The target was a CBS domain protein from Amycolatopsis.

Target sequence: MLVKDIAVNVPTVTVADPVAKAVRVMAVARLPGLIVVDNHGRPRIVLPGTQVLRLAVPGSYQEDPALARAVDEDHADRFWQELGDLTVGDCLPRQPVKPVTVPESATLLEAAALMARLHSPLLAVVVRDGTLSGAITLERLLTSLALAGFGD

Starting minibinder sequence: SENAAMLEYLRQGFLKFKPQYEAKIADLRRKVRNSEDGKTRADYRWDLFHAEHDFRLFLSRHFMGVIEPRKRMREEAAQ

Backbone model:
């Protein structure tokens, strides 16, 4: 079984996209993070969902979470308003994480070895010219290996 | 009451953290101004951008947690 057999289409963002789009994309697709692509569709950066959360929660509240008790549930829709015109590029960490890539023709065990070695829960699947064709989460890879190896 | 204790906790948190935010921003502005190396200056500008965002967020949460609820309670009491 090859990586292309289990890869899924994933939505992506660019550095110019609004952060609000990144939040909606992660929520709808149920992704723990996003792949940021360049203008040619090549994967360049991994944006973890927790990195987006850090922009919506003050540093003081991360130090003293009891301060957050005062914020009413009725403010949930305003939670993201302070992100305003921020772009994905504005919100990246100083040293962004590059995505771990695999070709479509890689085996599932080759992908597993790469995830384990690099501690990456997500692989970007690329075609020969380096453009993104899909992604594999750790969960999907483990499930596919379990079914291939343990199921008859 | 529980509301009074919570408001006092928030007031103390505001008094504690507001000067810390202001000092961090002032320090970063000084570092940007005084940097001779372009890469170092760009790193401080990045840190400054995020520190200023964090402070704006902190002020907004204080507005949501203290100012807006008290305004709503007065409006409901006036009905």
């Amino acid at each position: 079984m090859l990586v292309k057999d289990i890869a899924v289409n994933v939505p992506t963002v660019t550095v110019a996209d609004p952060v609000a789009k990144a939040v909606r994309v992660m929520a709808v697709a149920r992704l723990p993070g996003l792949i940021v692509v360049d203008n040619h569709g090549r994967p360049r950066i991994v944006l973890p969902g927790t990195q987006v959360l850090r922009l919506a929660v003050p540093g003081s509240y991360q130090e003293d979470p009891a301060l957050a008790r005062a914020v009413d549930e009725d403010h949930a829709d305003r939670f993201w308003q302070e992100l305003g015109d921020l772009t994905v590029g504005d919100c990246l960490p100083r040293q962004p994480v590059k995505p771990v890539t695999v070709p479509e023709s890689a085996t599932l065990l080759e992908a597993a070895a790469l995830m384990a070695r690099l501690h990456s829960p997500l692989l970007a699947v690329v075609v020969r010219d380096g453009t993104l064709s899909g992604a594999i989460t750790l969960e999907r890879l483990l499930t596919s290996l379990a079914l291939a190896g343990f199921g008859d | 009451s529980e509301n009074a204790a919570m408001l006092e906790y928030l007031r103390q948190g505001f008094l504690k953290f507001k000067p810390q935010y202001e000092a961090k921003i002032a320090d970063l502005r000084r570092k940007v101004r005084n940097s001779e190396d372009g890469k170092t200056r760009a790193d401080y500008r990045w840190d400054l951008f995020h520190a200023e965002h964090d402070f704006r967020l902190f002020l907004s949460r204080h507005f949501m947690g203290v100012i807006e609820p008290r305004k709503r309670m007065r409006e409901e009491a006036a009905q």

All structures and outcomes here were computed rather than measured, with each change judged by its predicted effect on the interface.

The first variant put glutamate in place of Phe63 and serine in place of Glu68, both on the binder's second helix. Phe63 had no consistent partner, while Glu68 hydrogen-bonded to target His75 and formed a salt bridge with target Arg78. The variant ranked higher than the start and became the reference, the design on which further replacements were made and judged. Ser68 hydrogen-bonded to target Asp72, and the new glutamate made no lasting contact. A small neutral hydroxyl may have suited the neighborhood of Asp72 better than another acid, though either replacement could have been responsible.

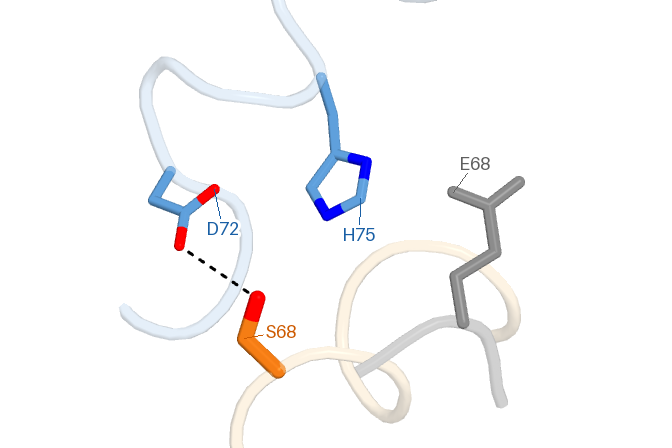
Serine in place of binder Glu68 near target Asp72 and His75, with the old side chain gray, the new one orange and target residues blue. The close-ups each come from a single predicted structure, whose polar contacts are dashed; the text goes by what most predictions agree on, which may be fewer bonds.

Histidine in place of Phe17 altered a ring on the binder's first helix that rested against target Ser60, Glu63 and Leu67. This variant ranked far lower than the reference. It could not be placed reliably on the target, so its contacts were unknown. Histidine is smaller and more polar than phenylalanine, and probably made a poor cover for the nonpolar side chain of target Leu67.

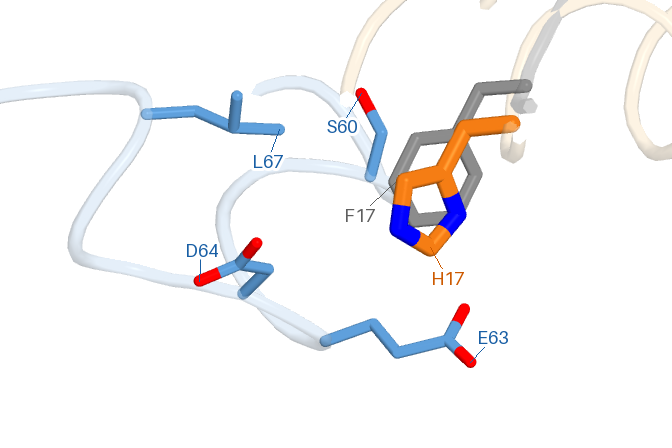
Histidine in place of binder Phe17, with target Ser60, Glu63, Asp64 and Leu67.

On the second helix, glycine in place of Phe49 was paired with valine in place of Ile67. Phe49 had lain against target Leu86 and Asp90, and Ile67 against target His75. The pair ranked far lower, and no trustworthy complex emerged. Both replacements removed nonpolar surface, and glycine also tends to loosen a helix, so the cause may have been lost packing, a less stable binder or both.

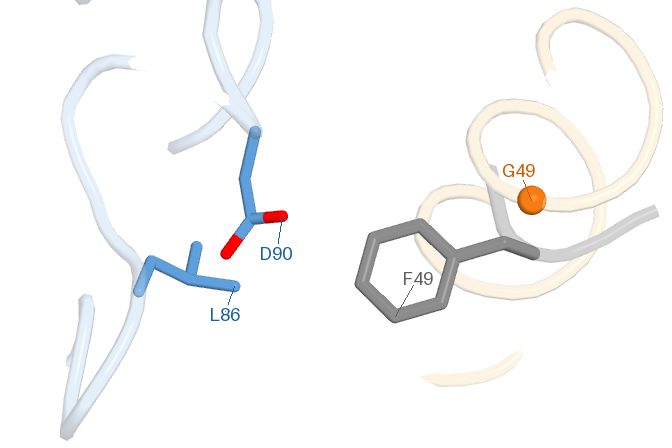
Glycine in place of binder Phe49, beside target Leu86 and Asp90.

Another variant combined histidine in place of Phe17 with leucine in place of Met64. In the reference, Phe17 met target Ser60, Glu63 and Leu67, while Met64 on the second helix met target His75 and Arg78. The result ranked far lower, with its position on the target uncertain. Since His17 alone had caused a large drop, little could be learned about the leucine.

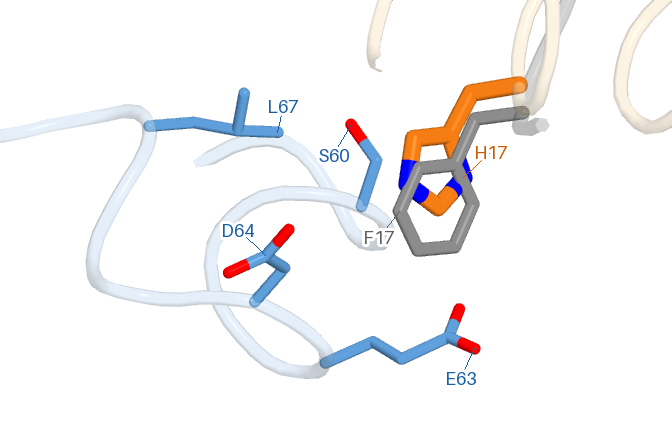
Target Ser60, Glu63, Asp64 and Leu67 around histidine in place of binder Phe17.

Tyrosine in place of Leu57 and leucine in place of Arg61 changed neighboring turns of the second helix. Leu57 had touched target Ala56, Pro58 and Glu82. Arg61 had hydrogen-bonded to the backbone of target Ala56 and Phe79 and leaned on target Pro58 and Tyr61, with its own backbone bonded to that tyrosine. Together the replacements ranked far lower and left the binding mode unresolved. Tyrosine may have been too large for the space, or leucine too short to cover the surface that arginine had reached.

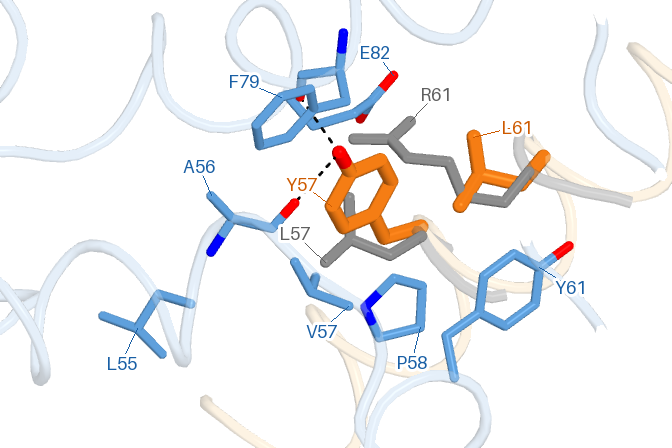
Tyrosine in place of binder Leu57 and leucine in place of binder Arg61, near target Ala56, Pro58, Tyr61, Phe79 and Glu82.

Next came phenylalanine in place of Met6, on the first helix, and leucine in place of Phe58, on the second. Their predecessors had contacted target Ala70 and Ser60, respectively. This combination ranked far below the reference, and no dependable contacts could be read. A rigid ring might have fitted badly where flexible methionine had been, but the loss of the ring at binder position 58 could also have mattered.

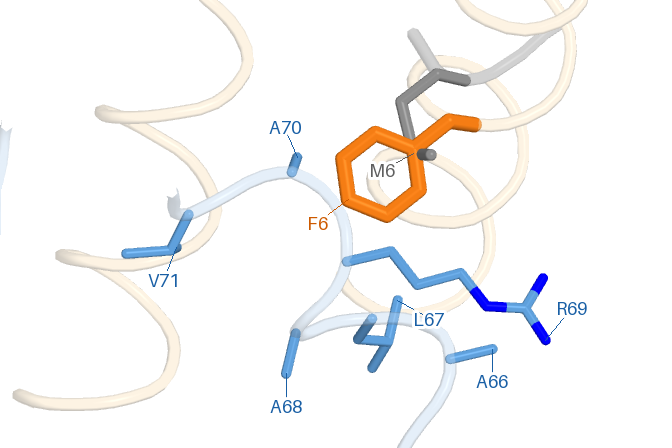
Phenylalanine in place of binder Met6, alongside the target stretch from Ala66 to Val71.

Glutamine in place of Phe17 was tried with lysine in place of Phe49. The former ring had covered target Ser60, Glu63 and Leu67, and the latter target Leu86 and Asp90. The variant ranked far lower and had no convincing placement. Flexible polar side chains were probably poor partners for the two target leucines, even with acidic residues close by.

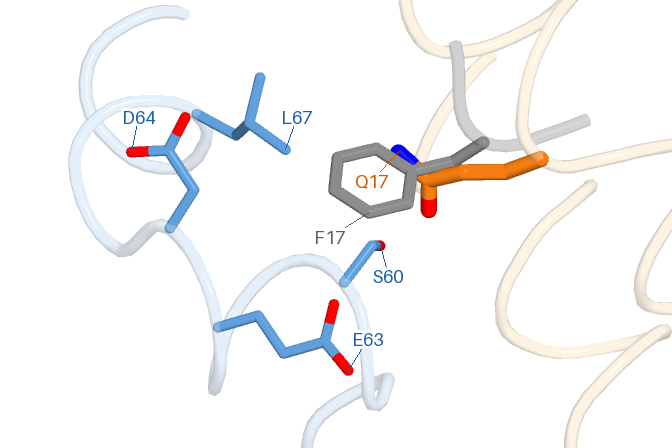
Glutamine in place of binder Phe17, with target Ser60, Glu63, Asp64 and Leu67.

The following variant carried phenylalanine in place of His53 and threonine in place of Pro69, both in the second helix. His53 had hydrogen-bonded to the backbone of target Leu55 and touched target Leu86, whereas Pro69 had no regular partner. It ranked higher, and both replacements entered the reference. Phe53 nestled against target Leu83 and Leu86, and Thr69 just grazed target Ala70. Binder Ser68 gained packing with target Asp72 and hydrogen bonds to that residue's backbone and to target His75, while binder Tyr21 lost its bond to the backbone of target Gly59. A nonpolar ring plausibly suited the leucines, and removing proline may have steadied the helix around Ser68, but the two effects were not separated.

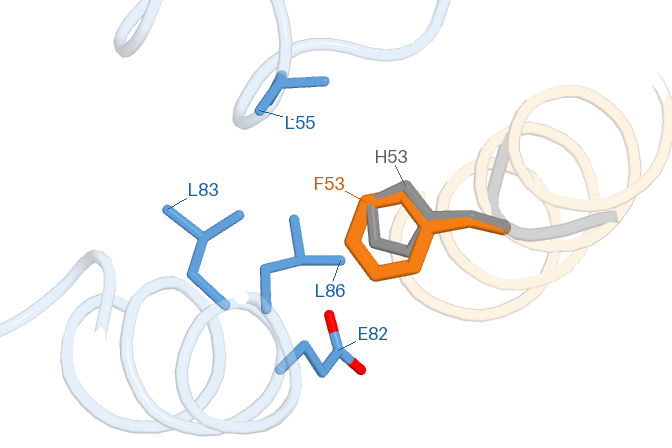
Phenylalanine in place of binder His53, among target Leu55, Glu82, Leu83 and Leu86.

Glutamate in place of Arg56 and tryptophan in place of Phe58 were then introduced on the second helix. Arg56 had no persistent contact in this reference, and Phe58 sat against target Ser60 and Tyr61. The design ranked far lower, without a credible arrangement of the two chains. The larger ring may have crowded the interface, or the new acid may have been repelled by target Glu82.

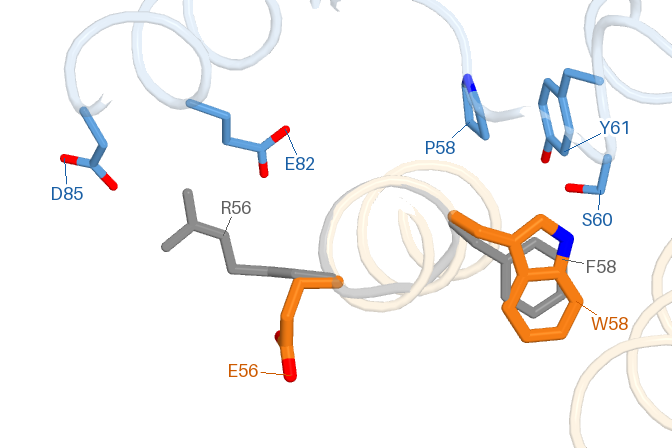
Glutamate in place of binder Arg56 and tryptophan in place of binder Phe58, with target Pro58, Ser60, Tyr61, Glu82 and Asp85.

A single replacement, glutamate in place of the binder's Ser60, changed a second-helix residue that hydrogen-bonded to target Glu82. It ranked lower and was not kept. Glu60 still touched Glu82, but now brought negative charge close to negative charge. Exchanging a hydrogen bond for repulsion was the likely cost.

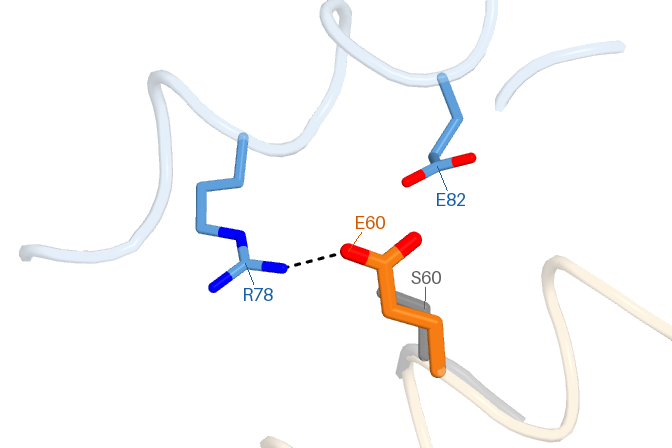
Glutamate in place of binder Ser60, near target Arg78 and Glu82.

Histidine in place of Phe49 came together with proline in place of Arg61. Phe49 had contacted target Leu86 and Asp90. Arg61 by now lay along target Pro58, Tyr61 and Phe79, with a backbone hydrogen bond to that tyrosine and a salt bridge to target Glu82. The variant ranked far lower, and its docking was too uncertain to interpret. Proline lacks the amide hydrogen that a helix relies on and could have distorted this segment, while histidine may have weakened the packing at target Leu86.

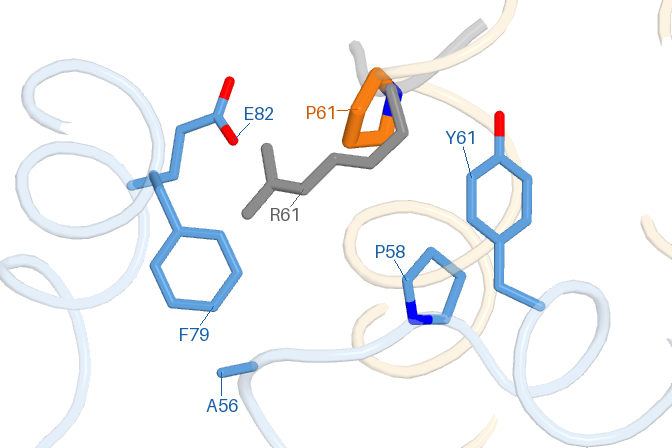
Proline in place of binder Arg61, with target Ala56, Pro58, Tyr61, Phe79 and Glu82.

Adjacent binder positions received proline in place of Leu57 and tyrosine in place of Phe58. Leu57 had fitted against target Ala56, Val57, Pro58 and Glu82, and Phe58 against target Ser60 and Tyr61. Far lower in rank than the reference, this variant gave no reliable picture of the interface. A proline within the helix was a plausible cause, although the added hydroxyl of tyrosine could not be cleared of a part.

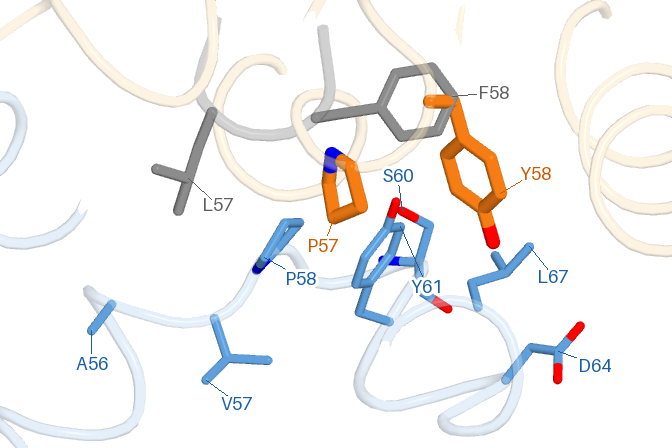
Proline in place of binder Leu57 and tyrosine in place of binder Phe58, near target Ala56, Val57, Pro58, Ser60 and Tyr61.

Leucine in place of Phe58 was also combined with isoleucine in place of Met64. Phe58 had touched target Ser60 and Tyr61, and Met64 target Val71, His75 and Arg78. The combination ranked lower. Ile64 kept the same partners, but Leu58 only brushed target Pro58 and Ser60. Among other shifts, binder Tyr21 exchanged a hydrogen bond to target Ser60 for one to the backbone of target Gly59, and binder Ser68 lost its bond to the backbone of target Asp72. The thinner contact suggested that leucine lacked the reach of the ring, though isoleucine may have contributed to the drop.

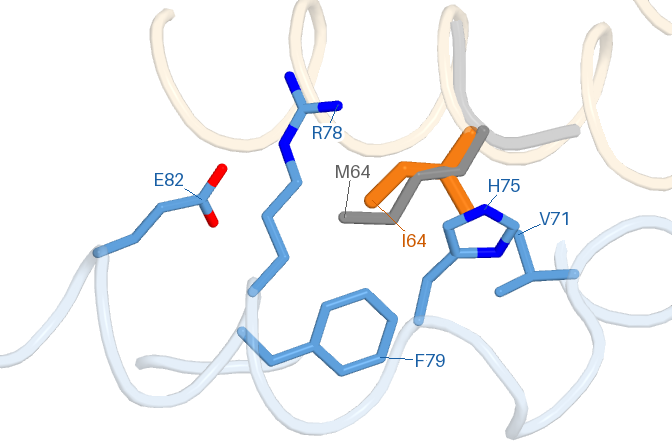
Isoleucine in place of binder Met64, with target Val71, His75, Arg78, Phe79 and Glu82.

Isoleucine in place of Phe49 and histidine in place of Met64 altered the binder's contacts with target Leu86 and Asp90 at one site, and with target Val71, His75 and Arg78 at the other. This variant ranked below the reference. Ile49 no longer held a contact with the target, and His64 retained His75 and Arg78 but not Val71. Binder Trp46 moved from target Asp90 to Pro93, and binder Ser68 lost contacts with target Asp72. Reduced nonpolar packing at either site could have explained the result.

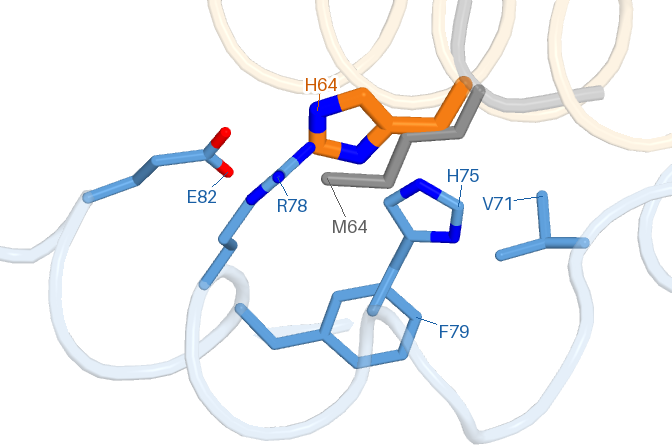
Histidine in place of binder Met64, with target Val71, His75, Arg78, Phe79 and Glu82.

Tryptophan went in place of both Leu57 and Glu63 of the binder. The leucine had sat against target Ala56, Val57, Pro58 and Glu82, while the glutamate had no stable partner. The double replacement ranked far lower, and no well-defined complex was predicted. Crowding at binder position 57 would agree with the earlier tyrosine variant, but neither ring had been tested alone.

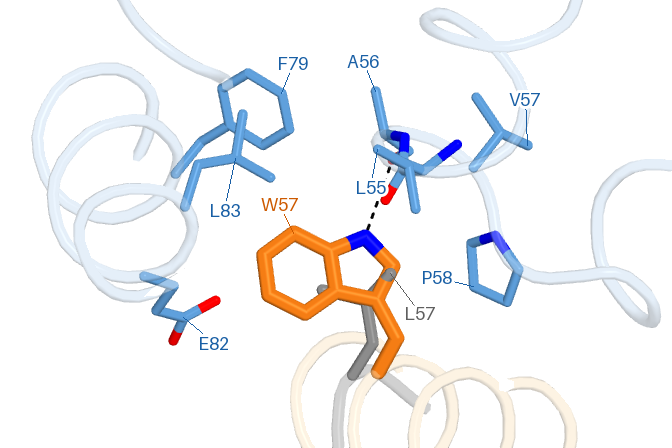
Tryptophan in place of binder Leu57, among target Leu55 to Pro58, Phe79, Glu82 and Leu83.

Lysine in place of Gly13, on the first helix, accompanied threonine in place of Met64. Gly13 had only skimmed target Leu67, and Met64 had rested on target Val71, His75 and Arg78. The variant ranked lower, leaving the reference as it was. Lys13 formed a salt bridge with target Asp64 and lay against Leu67, while Thr64 touched Val71 and His75 and hydrogen-bonded to Arg78. Binder Phe17 lost its contact with target Asp64. These mostly reasonable contacts did not explain the decline.

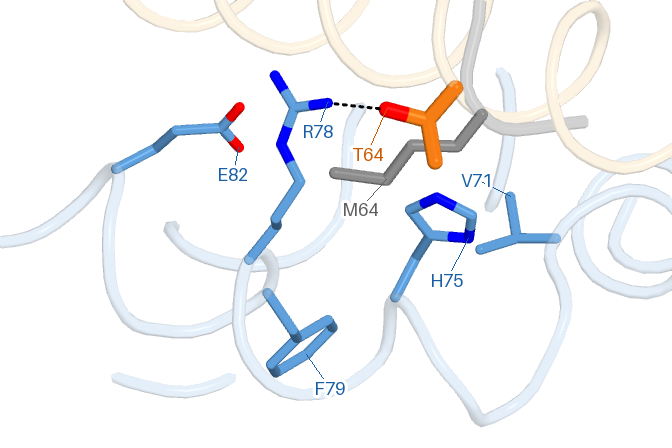
Threonine in place of binder Met64, with target Val71, His75, Arg78, Phe79 and Glu82.

Tryptophan in place of Arg61 was made on its own. The arginine had contacted target Pro58, Tyr61 and Phe79, bonded through its backbone to that tyrosine and formed a salt bridge with target Glu82. The variant ranked higher and became the reference. Trp61 gave up the polar interactions, but kept the packing partners and added target Val57. Binder Phe53 gained contact with target Glu82, the backbone of binder His62 bonded to target Tyr61, and binder Phe58 lost touch with target Ser60. The broad ring probably covered this largely nonpolar patch well enough to outweigh the lost salt bridge.

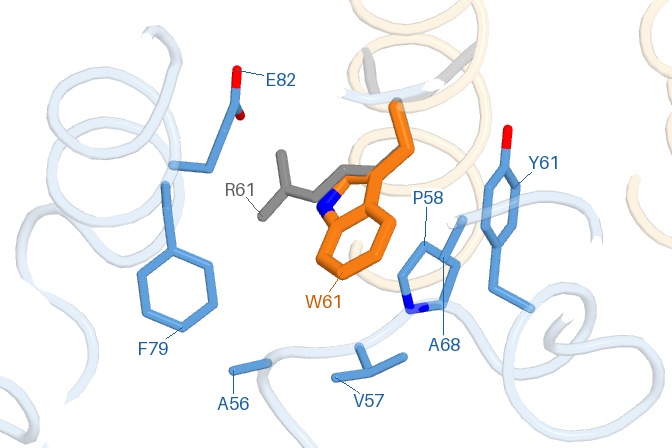
Tryptophan in place of binder Arg61, with target Val57, Pro58, Tyr61, Phe79 and Glu82.

This variant was the best overall, ranking far higher than the start with a confidently predicted interface. It carried phenylalanine in place of His53, tryptophan in place of Arg61, glutamate in place of Phe63, serine in place of Glu68 and threonine in place of Pro69.

Final minibinder sequence: SENAAMLEYLRQGFLKFKPQYEAKIADLRRKVRNSEDGKTRADYRWDLFHAEFDFRLFLSWHEMGVISTRKRMREEAAQ

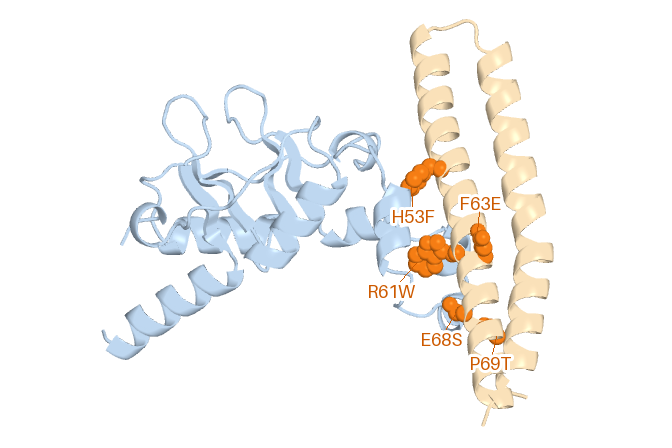
The whole final complex, with the target pale blue, the binder pale orange and side chains that differ from the start as orange spheres.

The predictions favored a binder with a nonpolar, largely aromatic contact face. The clearest evidence, from single replacements, was for phenylalanine at binder position 17 against target Leu67, and tryptophan at 61 against target Val57, Pro58, Tyr61 and Phe79. Paired replacements gave less direct support for binder Phe49 and Phe53 around target Leu86, binder Leu57 by target Ala56 and Pro58, binder Phe58 on target Tyr61, and binder Met64 along target His75 and Arg78.

Beside the target's acids, the predictions favored small hydrogen-bonding side chains: serine at binder position 60 for Glu82 and, less certainly, at 68 for Asp72. They argued against histidine at binder position 17 and glutamate at 60. With the caution due to paired replacements, they also argued against smaller or polar residues at 49, large rings at 57, departures from Phe58 or Met64, and proline within the second helix.